A valine in a loop of the target, a thiol:disulfide interchange protein from Comamonadaceae, lay where the CDR2 and CDR3 loops of a nanobody binder converged. Every structure and binding effect described here was predicted by computation, and none was measured.

Target sequence: MNLRRRLLLATCTWGATATMVHAQTRRDDVAGRFKKIEGFDFDKLPLQDAITLVHGNGKRRIAVFSDPRCGHCQRVDKDLKAIGNVTVHVFLYPVLGEESVAKVRNILCSARPAMNWEQWIEKGIDPGAPAGRCDASALQRNAALGKRYDVSGTPTLIFGDGTRVPGAIRAAWIEQLLDAADRPQPTS

Starting nanobody sequence: EVQLVESGGGLVQPGGSLRLSCAASGFTVSGYSLSWVRQAPGKGLEWIGRIFVLGITFYNPSLESLVTISRDNSKNTLYLQMNSLRAEDTATYYCARTDSLSGFGPIEGLAYWGQGTTVTVSS

Residues were numbered sequentially along each chain, without an antibody scheme. The valine, target Val95, was covered by binder Phe52 and Val53 from CDR2 and Leu101 from CDR3. Binder Leu54, Ile56 and Phe58 extended the CDR2 footprint toward target Leu139, Ala143 and Lys147, while binder Phe104 rested on target Pro166. Each variant was made from the best design so far, the incumbent, and compared with it.

The first variant carried phenylalanine in place of Tyr32 and glutamate in place of Gly103, which left predicted binding about the same. In CDR1, Tyr32 had grazed target Leu96, and phenylalanine made similarly light contact with Leu96 and Gly97. In CDR3, Glu103 gave up glycine's backbone hydrogen bond with target Thr154 and leaned on target Ala168, while binder Leu101 lost its packing on target Val95. Gains and losses may have offset each other, and neither swap was kept.

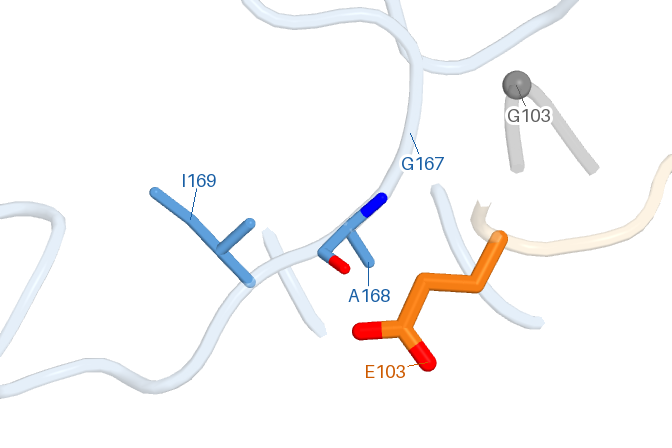
Glutamate (orange) in place of Gly103 (gray) is shown with target Gly167, Ala168 and Ile169 (blue), the old binder superimposed on the new pose. Only one of the repeated predictions is pictured each time, with dashes for its possible hydrogen bonds; a bond that most other predictions lack is treated as absent in the text.

With aspartate in place of Tyr32 and proline in place of Ile56, the modelled affinity stayed roughly where it was. Position 32 remained peripheral, brushing target Gly97 instead of Leu96. In CDR2, Ile56 had lain against target Tyr93 and Ala143, whereas the more compact proline retained only Ala143, and the binder shifted on the target. The interface apparently absorbed this rearrangement, but the starting design remained the incumbent.

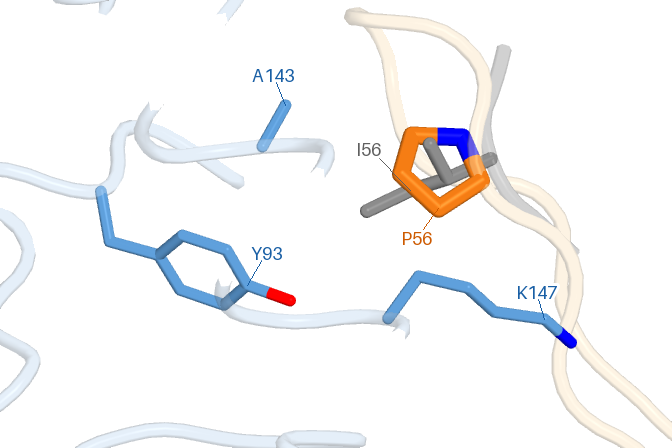
Proline in place of Ile56 is shown with target Tyr93, Ala143 and Lys147.

For glutamine in place of Arg50, computed binding persisted essentially unchanged relative to the incumbent. This CDR2 arginine had donated a hydrogen bond to the backbone of target Ser152, which the shorter glutamine only just reached. The bond therefore seemed to contribute little, as is common when water can satisfy the same polar groups. Arginine was retained.

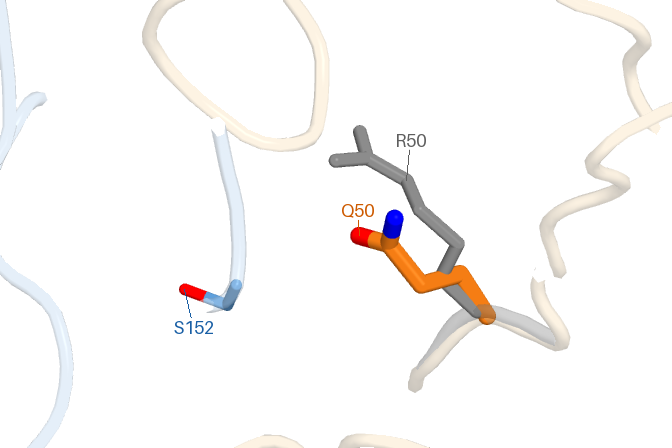
Glutamine in place of Arg50 is shown beside target Ser152, with the old binder superimposed on the new pose.

Tyrosine in place of both Ser33 and Gly103 greatly weakened predicted binding. Ser33 in CDR1 had sat just within reach of target Val95 and Leu96, and Gly103 had bonded to the backbone of target Thr154. The variant could not be placed reliably on the target, so its contacts were unknown. Large rings at two closely approaching positions may have caused crowding, although neither could be blamed separately. Both were discarded.

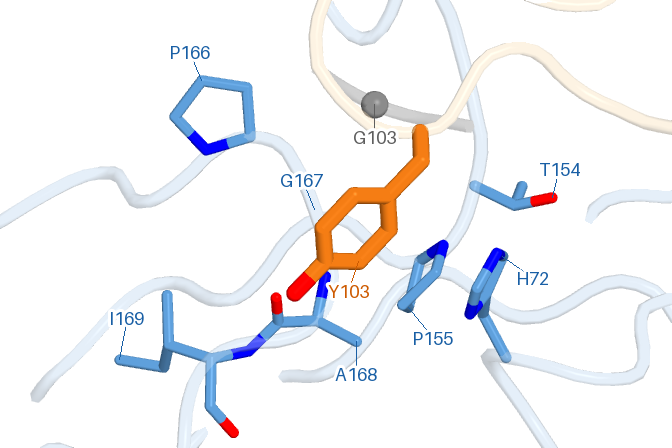
Tyrosine in place of Gly103 is shown near target His72, Thr154, Pro155 and Pro166 to Ile169, with the variant superimposed on the earlier design's pose.

Next came glycine in place of Arg50, which worsened modelled binding. Position 50 lost its bond to target Ser152 and made no lasting contact, and binder Leu101 came away from target Val95 and Leu96. Because glutamine had surrendered the same bond harmlessly, a likelier cause was the removal of the whole side chain, which may have supported the neighbouring loops. The swap was rejected.

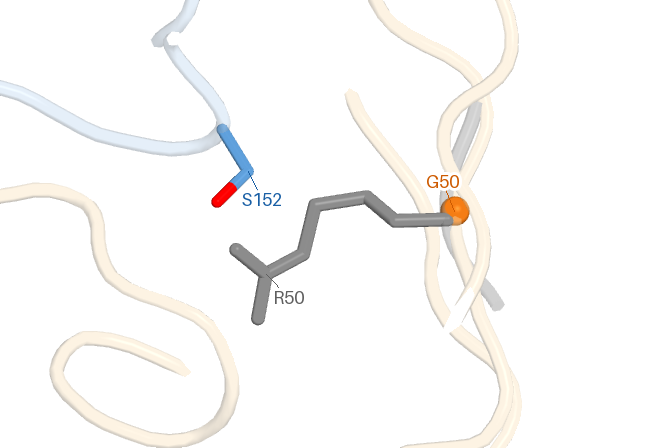
Glycine in place of Arg50 is shown with target Ser152.

With arginine in place of Ser33 and isoleucine in place of Phe52, the predicted affinity fell sharply. The Phe52 ring had spanned target Tyr93, Val95 and Ser152, with the small Ser33 at the edge of the same patch. No dependable pose emerged for the variant. A long, charged side chain beside target Val95 and Leu96 could have been costly, as could the loss of the flat ring, and neither swap was carried forward.

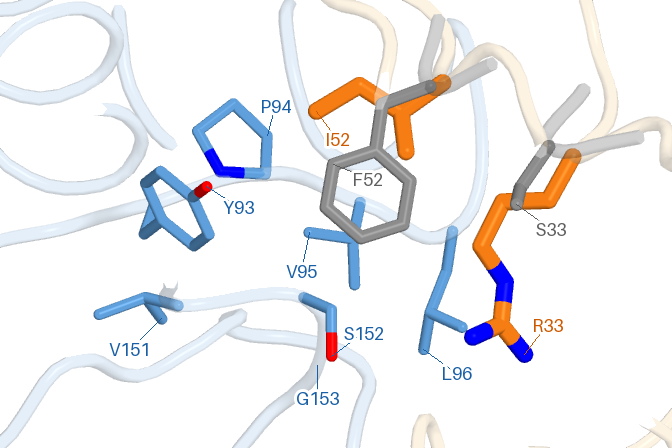
Isoleucine in place of Phe52 and arginine in place of Ser33 are shown with target Tyr93 to Leu96 and Val151 to Gly153.

For aspartate in place of both Pro106 and Glu108, computed binding was much like that of the incumbent. Neither CDR3 position held a persistent contact with the target before or after, which probably explained the tolerance. Binder Phe104 picked up packing against target Gly153 without evident benefit, and the incumbent stood.

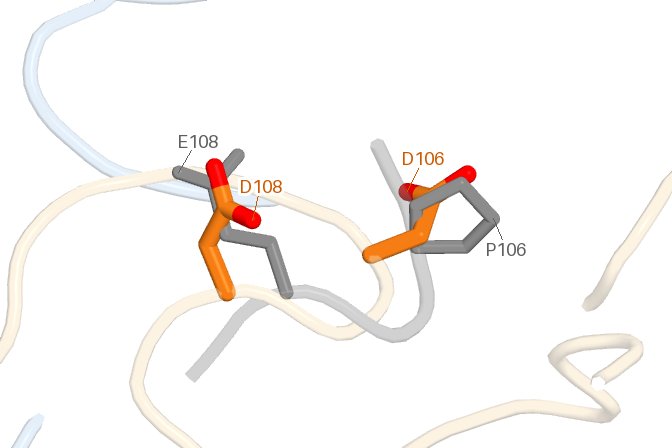
Aspartates in place of Pro106 and Glu108 are shown, with no target residue near enough to draw.

Glutamine in place of both Tyr32 and Ser100 improved predicted binding. Each original residue had only skimmed target Leu96. Gln32 now also brushed target Gly97, and Gln100 in CDR3 extended lightly to target Cys70, Gly71 and His72. A longer, neutral polar side chain plausibly suited the histidine and the backbone groups around it, but the contacts were faint and neither swap was tested alone. This variant became the incumbent.

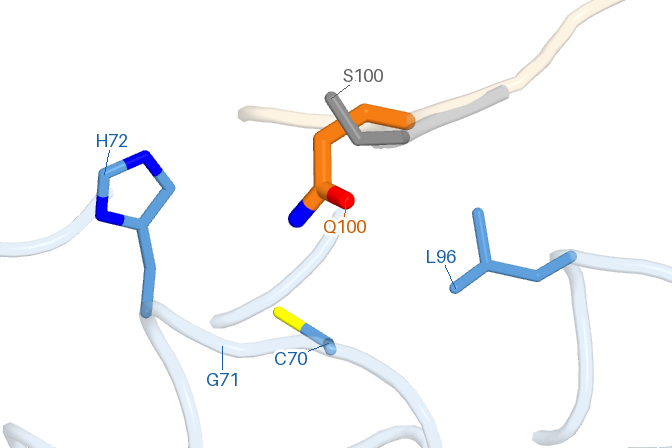
Glutamine in place of Ser100 is shown with target Cys70, Gly71, His72 and Leu96.

The following variant had histidine in place of Phe52 and methionine in place of Ser102, which worsened modelled binding. His52 kept the contact with target Val95 but lost those with Tyr93 and Ser152. In CDR3, Met102 settled against target His72, whereas serine had only grazed target Thr154. The smaller, more polar ring may have cost more than the methionine supplied, although the pairing left this uncertain. Both swaps were dropped.

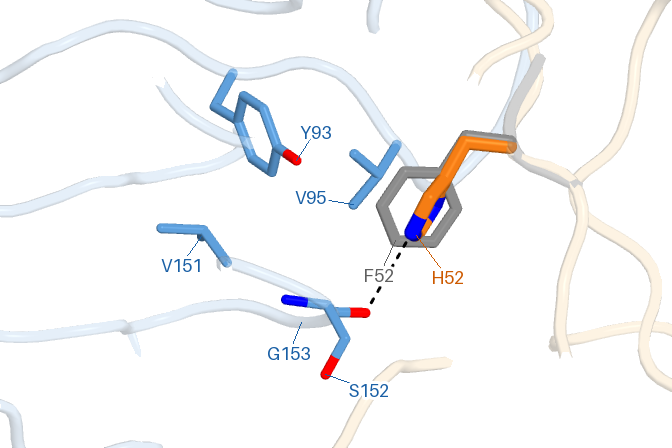
Histidine in place of Phe52 is shown with target Tyr93, Val95 and Val151 to Gly153.

With tyrosine in place of Gly31 and valine in place of Phe52, the computed affinity fell. Tyr31 in CDR1 preserved the backbone hydrogen bond with target Glu98 and added packing on that residue. Val52, however, reached only target Val95. The pose moved, and binder Leu54 gained packing on target Pro94 while losing Val101. Valine was hydrophobic but seemingly too short to bridge the patch as phenylalanine had, and the pair was set aside.

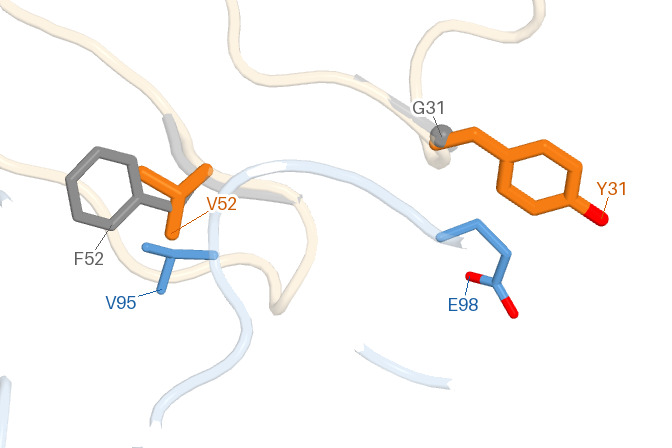
Valine in place of Phe52 and tyrosine in place of Gly31 are shown with target Val95 and Glu98, the old binder superimposed on the new pose.

For valine in place of Phe52 together with glutamine in place of Leu101, predicted binding deteriorated. Val52 again held only target Val95. Leu101 had nestled against target Val95, Leu96 and Gly153, whereas glutamine made only glancing contacts with target Cys70, Gly71, Leu96 and Thr154. Binder Ser33 also lost a hydrogen bond to the backbone of target Val95, and binder Leu54 and Phe104 parted from target Val101 and Phe34, respectively. Both swaps reduced the nonpolar cover around the central valine, a plausible reason for the decline, and neither was kept.

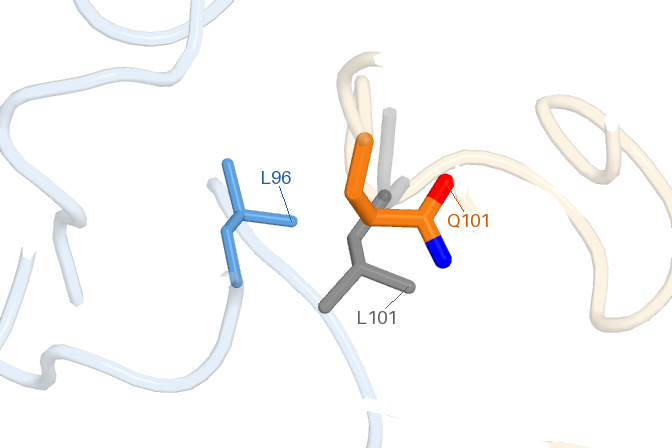
Glutamine in place of Leu101 is shown beside target Leu96, with the old binder superimposed on the new pose.

Alanine in place of Thr98 and threonine in place of Asp99 strengthened modelled binding. At the base of CDR3, both original residues had been in marginal contact with target Leu96; Thr99 remained so, and Ala98 had no stable contact. The gains appeared elsewhere, as binder Leu54 packed against target Pro94, binder Ile56 met target Tyr93, and binder Gly103 formed a backbone hydrogen bond with target Pro166. This suggested an indirect effect on how the loops were seated. Both swaps passed into the incumbent.

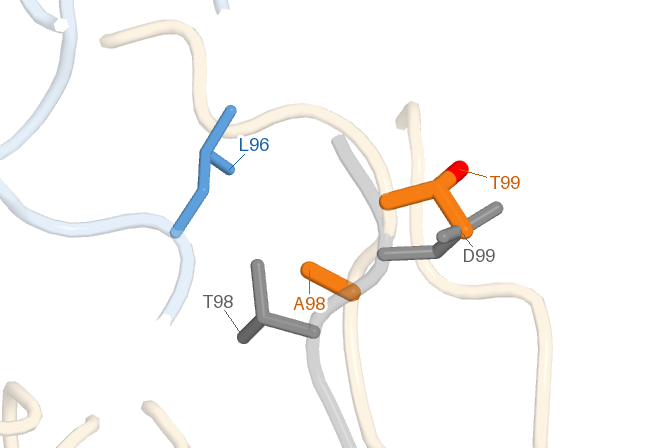
Alanine in place of Thr98 and threonine in place of Asp99 are shown with target Leu96.

Then came aspartate in place of Gly105, which improved predicted binding. Neither residue at this CDR3 position engaged the target steadily, so direct contact did not explain the result. The adjacent binder Phe104 gained packing on target Val165, while binder Arg50 lost its bond to target Ser152. Replacing a flexible glycine may have favored a loop shape that presented Phe104 more fully. The variant became the incumbent.

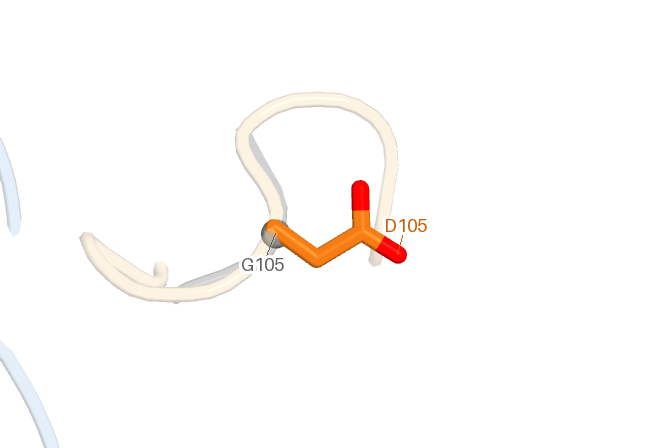
Aspartate in place of Gly105 is shown, with no target residue close enough to appear.

With tryptophan in place of Phe58, the computed affinity fell. Both rings at this CDR2 position lay against target Lys147, Asp150, Val151 and Ser152, so the contacts offered no explanation. The larger indole may have fitted the same surface less comfortably. Phenylalanine was retained.

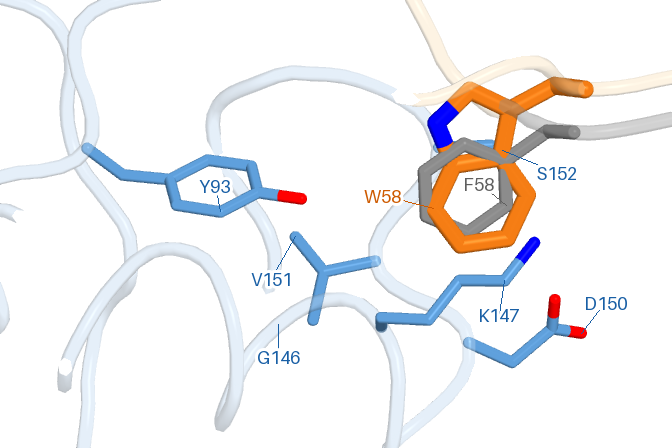
Tryptophan in place of Phe58 is shown with target Tyr93, Gly146, Lys147 and Asp150 to Ser152.

For tryptophan in place of Ile56 and leucine in place of Gly103, predicted binding deteriorated severely. Trp56 kept isoleucine's contacts with target Ala143 and Lys147 but lost Tyr93. Leu103 exchanged the backbone hydrogen bond with target Pro166 for packing on Ser152, Gly153 and Pro166. Binder Ser33 gained hydrogen bonds and packing with target Leu96, yet CDR2 loosened: Val53 left target Val101, Leu54 left target Pro94, and Thr57 lost its backbone bond to target Lys147. Added bulk at either position may have disturbed the fit, and the variant was rejected.

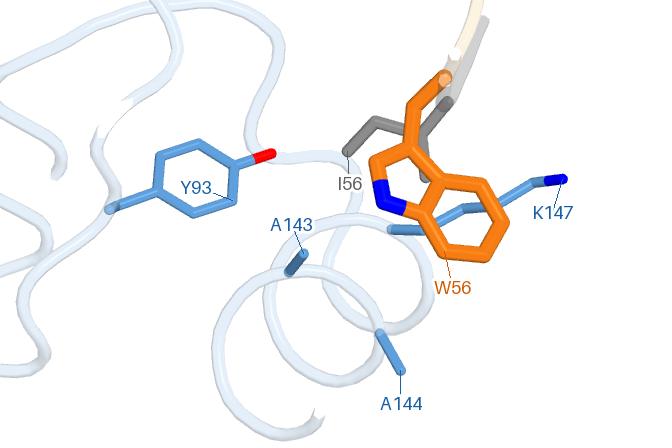
Tryptophan in place of Ile56 is shown with target Tyr93, Ala143, Ala144 and Lys147.

The best design overall carried glutamine in place of Tyr32 and Ser100, alanine in place of Thr98, threonine in place of Asp99 and aspartate in place of Gly105. It was predicted to bind far better than the start, and its interface was modelled with confidence.

Final nanobody sequence: EVQLVESGGGLVQPGGSLRLSCAASGFTVSGQSLSWVRQAPGKGLEWIGRIFVLGITFYNPSLESLVTISRDNSKNTLYLQMNSLRAEDTATYYCARATQLSGFDPIEGLAYWGQGTTVTVSS

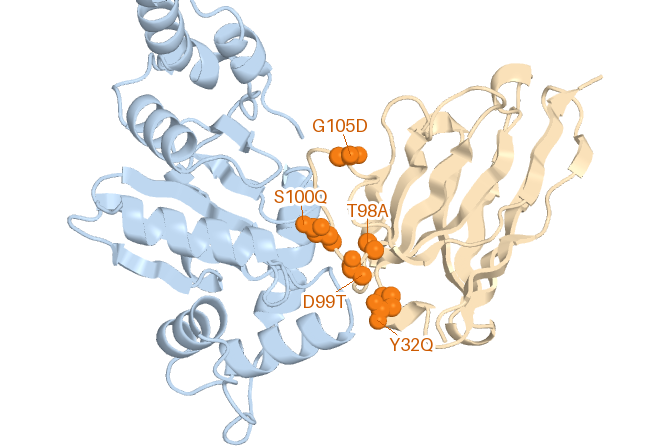
The whole final complex is shown with the target in pale blue, the binder in pale orange and the side chains that differ from the start as orange spheres.

Taken together, the predictions favored a nonpolar cover over the target loop from Tyr93 to Gly97, supplied by binder Phe52, Val53, Leu54 and Leu101, with Ile56 and Phe58 continuing it toward target Lys147. In CDR3, the favored design spread the aromatic Phe104 over target Phe34, Val165 to Gly167 and Ile169, and its polar Gln100 formed a hydrogen bond with target His72. Main-chain hydrogen bonds joined binder Gly31 to target Glu98, binder Leu101 to target Thr154, and binder Gly103 and Phe104 to target Pro166, while the small binder Ser33 bonded to the backbone of target Val95. Binder Ala98 with Thr99, and Asp105, appeared to help by shaping CDR3.

The predictions disfavored glycine at binder position 50 and tryptophan at 58. On the less certain evidence of paired swaps, they also argued against smaller or more polar residues at 52, a polar residue at 101, and bulky residues at 33 or 56. At 103, glutamate was tolerated in one variant, but tyrosine and leucine each accompanied a large predicted loss, leaving glycine the safest choice.